Q: The target is the HTH-type transcriptional regulator and antitoxin HipB from Rhodobacterales, with this sequence: MMSKQETIRSAKEIGAVIRKRRKALGITQKMLALQTGISVPTIIAVERGNEKSGIGVALALCEGLGIELTAGF

The starting nanobody, numbered sequentially along its chain, is: EVQLVESGGGLVQPGGSLTLSCAASGFTISSSFMAWYRQAPGKKRELVAGILSSGITGYMDSVKGRFTISRDNAKNSVYLQMNSLRAEDTAVYYCARDEDPDDGESEYYDSWGQGTLVTVSS

Modelled complex:
């Protein structure tokens, strides 16, 4: 079971959360690509924190991995 | 030494079926992510299907419902059942062992066979 809540302030932080969750589930980047329709190079870039990948892709990866995003303000 | 030998390719009519086989040696397929890729002339190689060590399978959208990846751990072999074949499925098909490249401490390895040609006549 992953940690309860993590604060996300950057592309690197959301990428790290995505990578951590994927590894906890035992899923390769290639299996995630098959499950989400997102290319492997894009998944690698998002996990490394590349800001050019766009928030929409990061959200789709979160959905594919069962990551719930919440907003606090 | 890791070896992958693909077989089962051939010429088929549209709507036909083929079963591709991949015999592995030098490692145990049940502990690895195994995948089928294909490459059509003039196109980039694309991931078609994969099977995790856990047995979870995945497929590219254009082959879902038509292709089935499976494995036989006792024979150390992976299969791709291809049904309802279409002209766009024409390609050389490769079996691969893929290791996750994001381990930082491990070298990423793709192991490939020579491929097996599938031709679907239009």
């Amino acid at each position: 079971m992953m940690s309860k809540q993590e604060t996300i302030r950057s592309a690197k932080e959301i990428g790290a959360v995505i990578r951590k969750r994927r590894k906890a589930l035992g899923i390769t980047q290639k299996m995630l690509a098959l499950q989400t329709g997102i290319s492997v190079p894009t998944i690698i870039a998002v996990e490394r924190g590349n800001e050019k990948s766009g928030i929409g892709v990061a959200l789709a990866l979160c959905e594919g991995l069962g990551i719930e995003l919440t907003a606090g303000f | 030494e890791v070896q992958l030998v693909e077989s089962g390719g051939g010429l088929v009519q549209p709507g036909g079926s083929l079963t591709l086989s991949c015999a592995a040696s030098g490692f145990t397929i049940s502990s690895s992510f195994m995948a089928w890729y294909r490459q059509a002339p003039g196109k980039k190689r694309e991931l078609v299907a994969g099977i995790l060590s856990s047995g979870i399978t995945g497929y590219m959208d254009s082959v879902k419902g038509r292709f089935t990846i499976s494995r036989d751990n006792a024979k150390n072999s992976v299969y791709l059942q291809m049904n309802s074949l279409r002209a766009e499925d024409t390609a050389v098909y490769y079996c691969a062992r893929d290791e996750d490249p994001d381990d930082g401490e491990s070298e990423y390895y793709d192991s490939w066979g020579q491929g097996t040609l599938v031709t679907v006549s239009s």

A: Every structure and binding outcome discussed here is computed, not measured.

Q: Give a verdict on the binder substitutions F33M+D100T+Y109F: tighter, looser or the same binding?

A: Tighter, as predicted, and this becomes the running best. The starting design has no reliable placement on the target, but this variant does. Binder M33 in CDR1 rests against target K30, and T100 in CDR3 hydrogen-bonds to that lysine, while F109 makes no lasting contact. No single substitution can take the credit.

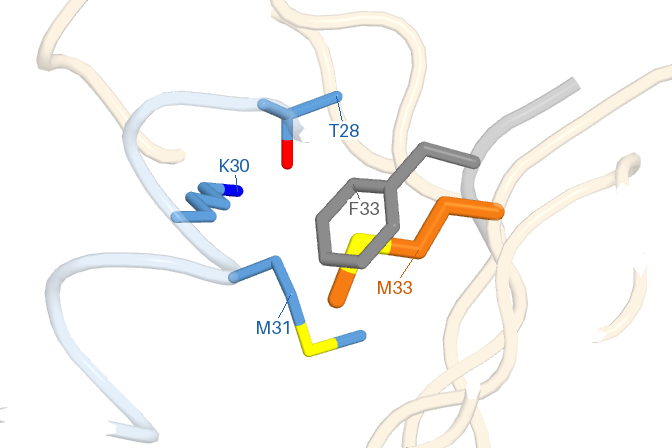
F33M is shown near target T28, K30 and M31, with the old side chain gray, the new one orange and target residues blue. Dashes in these pictures mark polar contacts in a single prediction; some don't hold up in repeat predictions, and the text doesn't count them.

Q: Does I56W give the target a stronger partner than the running best?

A: No, a far weaker one in the prediction. I56 in CDR2 only grazes target L25 and M31, and with tryptophan the binder has no convincing pose. The large ring may not fit there.

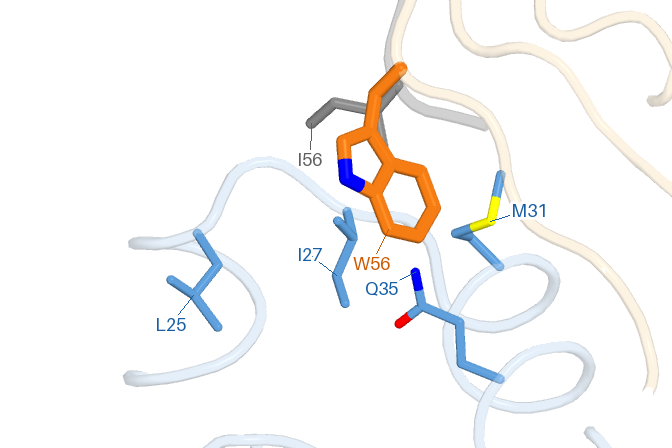
I56W is overlaid on the earlier pose beside target L25, I27, M31 and Q35.

Q: Is the I51L+D98A+D110G version a better binder than the running best?

A: No, it is predicted to be much poorer, with no dependable placement. I51 in CDR2 brushes target M31, while D98 and D110 in CDR3 both form salt bridges with target K30. Losing negative charge around that lysine is a plausible cause, though this round cannot separate the substitutions.

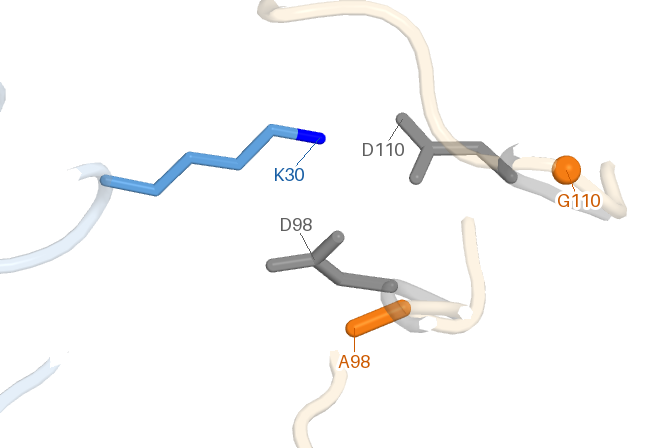
D98A and D110G are overlaid on the earlier pose beside target K30.

Q: Does G58W damage the interface?

A: Yes, predicted binding suffers badly, and the pose becomes uncertain. G58 in CDR2 lies just within reach of target M31 and L34. Glycine has no side chain, so it may let this target helix approach more closely than tryptophan allows.

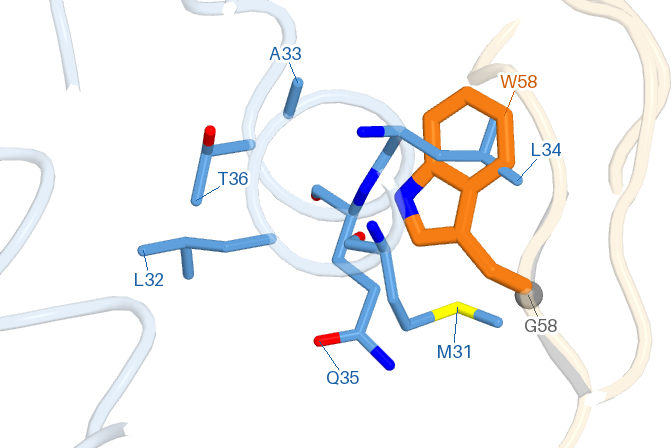
G58W is overlaid on the earlier pose near target M31, L34 and Q35.

Q: What is the verdict on D102Y: tighter, looser or the same?

A: Far looser, by prediction, with no settled pose. D102 in CDR3 forms salt bridges with target R19, R22 and K23 and lies against R19 and Q29. A neutral tyrosine cannot offset that cluster of positive charge, which probably explains the loss.

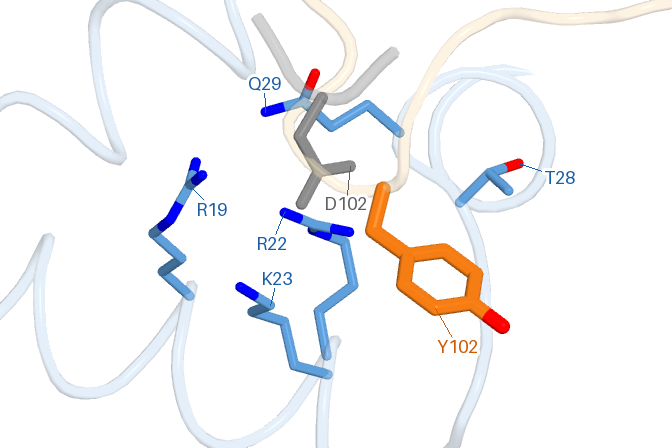
D102Y is overlaid on the earlier pose among target R19, R22, K23 and Q29.

Q: Does G58K make a stronger partner for the target?

A: No, a much weaker one is expected, and it cannot be placed reliably. Lysine is more flexible than tryptophan, yet it fares similarly where glycine skims target M31 and L34. That suggests a shortage of room.

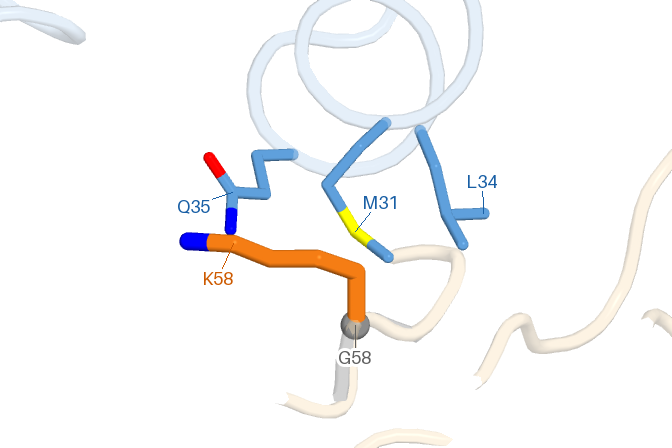
G58K is overlaid on the earlier pose beside target M31, L34 and Q35.

Q: Is G50M+L52K+G58L a better binder than the running best?

A: No, it is modelled as far poorer, without a trustworthy pose. In CDR2, both glycines lightly touch target M31 and L34, and L52 sits against target I27 and M31. Crowding this nonpolar patch or bringing a charge to it could each be responsible.

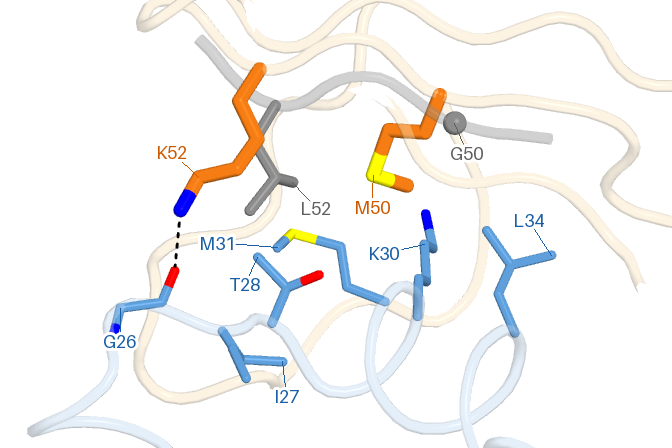
L52K and G50M are shown with target I27, K30, M31 and L34.

Q: Does Y59I+D102Q+D103V harm the interface?

A: Yes, computed binding suffers greatly, and no clear pose remains. Binder Y59 only brushes target L34, but D102 pairs with target R19, R22 and K23. Binder D103 also pairs with R19 and hydrogen-bonds to target Q29, although it sits near the like charge of target E47. Removing both acids is the likeliest cause.

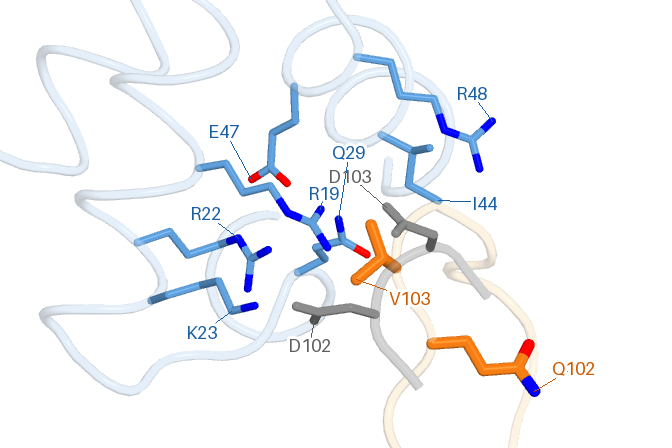
D103V and D102Q are overlaid on the earlier pose near target R19, R22, K23, Q29 and E47.

Q: Is binding tighter, looser or the same with L52W?

A: Much looser in the prediction, with no reliable placement. Leucine in this CDR2 position nestles against target I27 and M31. Tryptophan is also hydrophobic, so its size or shape is the probable difficulty.

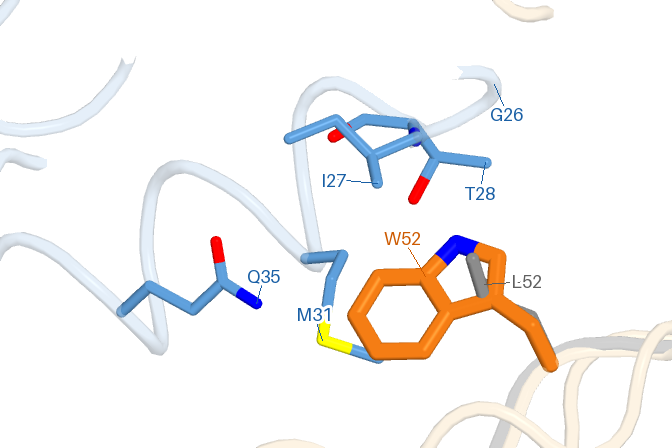
L52W is overlaid on the earlier pose beside target I27, T28 and M31.

Q: Does I56L give the target a stronger partner?

A: Yes, a stronger one is predicted, and I56L joins the running best. Where isoleucine grazes target L25 and M31, leucine settles against target I27. Binder T57 also gains a backbone hydrogen bond to target Q35, and binder T100 now presses on target K30. Moving the side chain's branch point outward may let CDR2 seat more snugly.

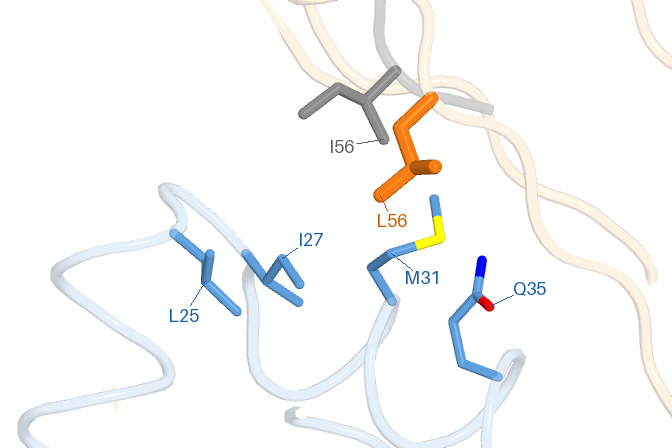
I56L is shown with target L25, I27, M31 and Q35.

Q: Is the E105Y version a better binder than the running best?

A: No, they are predicted to be on par, so E105 stays. This CDR3 glutamate has no lasting contact, whereas tyrosine lies against target P41 and I44, and binder D103 gains contact with target R48. The contacts do not explain why no benefit follows.

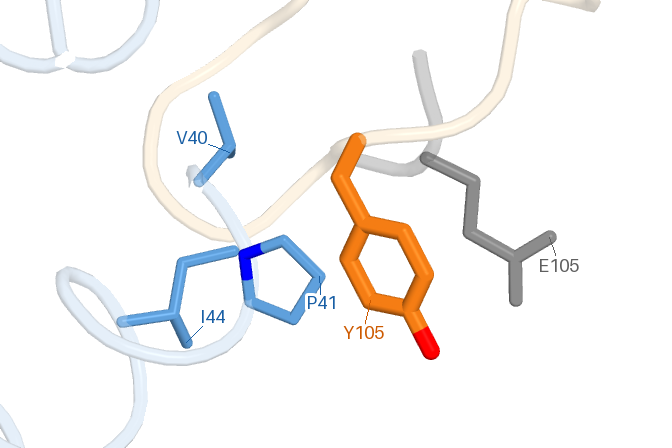
E105Y is shown with target V40, P41 and I44.

Q: Does L52V+G58D+D98Q damage the interface?

A: Yes, modelled binding suffers severely, and the placement is uncertain. The substitutions shorten the leucine resting on target M31, add an acid near target M31, L34 and Q35, and remove the charge paired with target K30. Any of these could contribute.

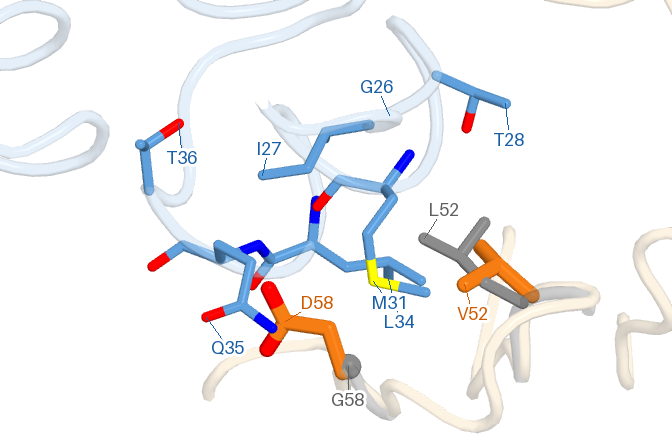
L52V and G58D are overlaid on the earlier pose near target I27, M31, L34 and Q35.

Q: Give a verdict on T57W+G58F+G104M: tighter, looser or the same?

A: Far looser, as computed, with no convincing pose. Binder T57 has the backbone hydrogen bond to target Q35, G58 skims the same helix, and G104 in CDR3 brushes target I44. Every substitution adds bulk, and the earlier results at position 58 make G58F a suspect without isolating it.

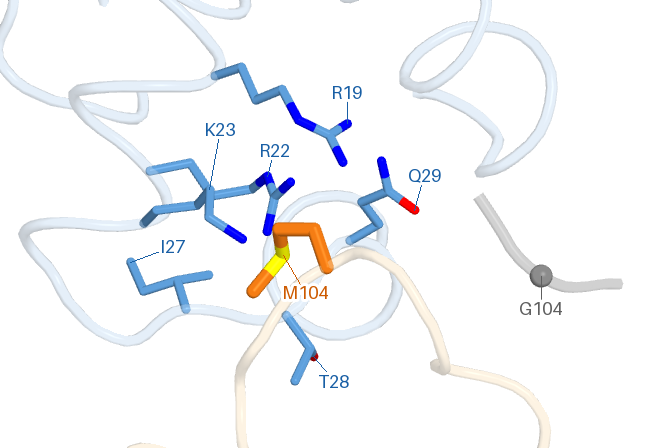
G104M is overlaid on the earlier pose near target R19, R22, K23 and Q29.

Q: Does M33N offer the target a stronger partner?

A: No, the prediction is a far weaker one that lacks a dependable pose. M33 in CDR1 lies across target T28, K30 and M31. Its long, flexible, nonpolar side chain probably follows their carbon surfaces in a way that short, polar asparagine cannot.

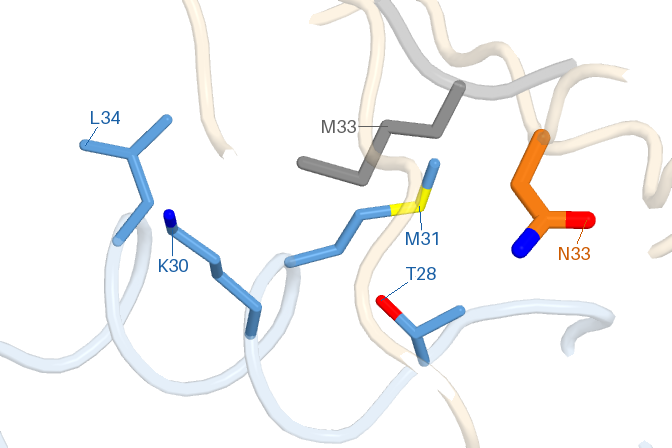
M33N is shown with target T28, K30, M31 and L34.

Q: Is M33V+G50L+S106T a better binder than the running best?

A: No, it is expected to be poorer. V33 gives up methionine's contacts with target T28, K30 and M31, while L50 reaches target K30, M31 and L34 more fully than glycine. Binder position 106 has no lasting contact either way. Binder E107 gains a salt bridge to target K30, but T100 stops pressing on that lysine, and T57 loses its bond to target Q35. The losses seem to outweigh the gains.

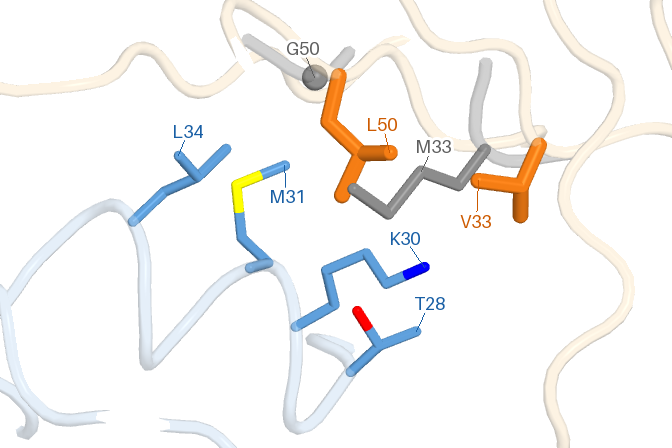
G50L and M33V are shown with target T28, K30, M31 and L34.

Q: Does D98Q on its own harm the interface?

A: Yes, predicted binding suffers heavily, and no settled pose emerges. D98 in CDR3 lies against target K30 and forms a salt bridge with it. Glutamine is polar but neutral and longer, which suggests that this position needs a compact negative charge.

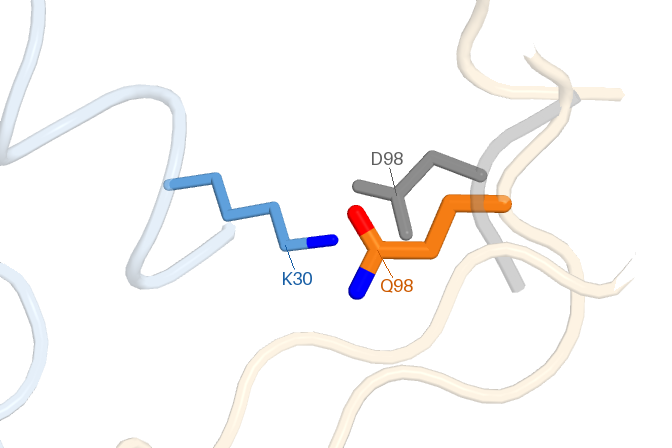
D98Q is overlaid on the earlier pose beside target K30.

Q: What is the verdict on L56Y: tighter, looser or the same?

A: Much looser, according to the prediction. Tyrosine keeps leucine's contact with target I27, adds target M31 and Q35, and hydrogen-bonds to Q35. However, binder T57 loses its backbone bond to Q35, and binder M33 loses contact with target T28. The ring may make its own contacts at the cost of its neighbors' fit.

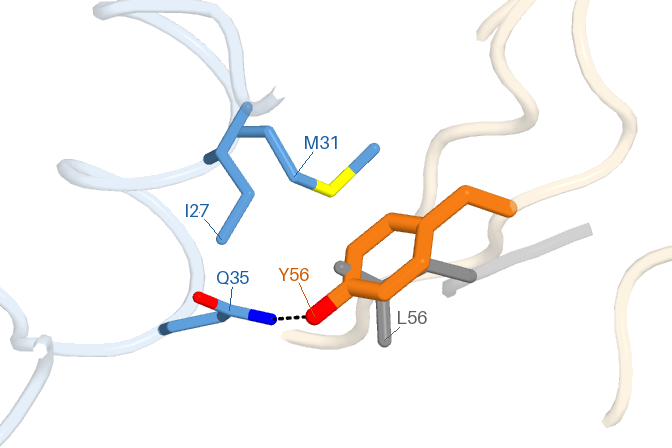
L56Y is shown with target I27, M31 and Q35.

Q: Does D110I give the target a stronger partner than the running best?

A: Yes, a stronger one is predicted, and D110I is kept. In the design carrying I56L, D110 in CDR3 no longer has a steady target contact, and isoleucine only grazes target K30. Binder D103 gains contact with target R48, while binder M33 loses target T28. Shedding an unpaired charge may help, but the contacts give no clear explanation.

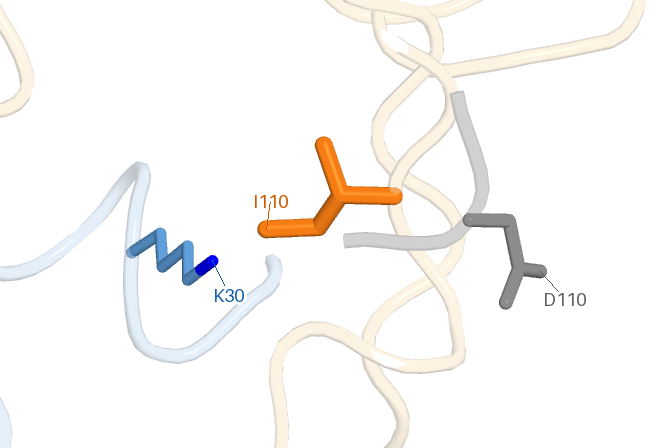
D110I is shown with target K30.

Q: Which design is best overall?

A: The one carrying F33M+I56L+D100T+Y109F+D110I, which has a confidently modelled interface and is predicted to bind far better than the start. Its sequence is: EVQLVESGGGLVQPGGSLTLSCAASGFTISSSMMAWYRQAPGKKRELVAGILSSGLTGYMDSVKGRFTISRDNAKNSVYLQMNSLRAEDTAVYYCARDETPDDGESEYFISWGQGTLVTVSS

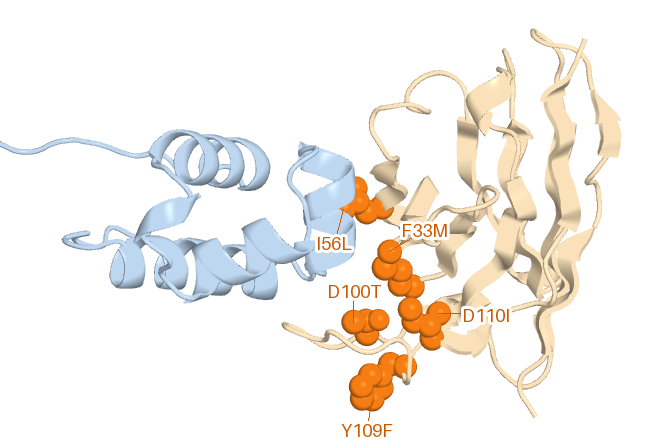
The whole final complex shows the target in pale blue, the binder in pale orange and the side chains that differ from the start as orange spheres.

Q: What does this target want from a binder?

A: The predictions favor aspartates in CDR3 facing the target's positive charges. Binder D102 pairs with target R19, R22 and K23, while D103 pairs with target R19 and R48 and hydrogen-bonds to Q29. Binder D98 pairs with target K30, which also has hydrogen bonds with binder T100 and framework Y37, and nonpolar contact with flexible M33 and framework L47.

In CDR2, they favor medium-sized aliphatic side chains, with L52 on target M31 and L56 on target I27 and M31, along with T57's backbone bond to target Q35 and a glycine at binder position 58.

They disfavor neutralizing binder D98 or D102, shortening M33, placing large aromatic rings at 52 or 56, and adding bulk at 58. Extra contacts alone do not ensure better predicted binding, especially when existing ones are lost in exchange.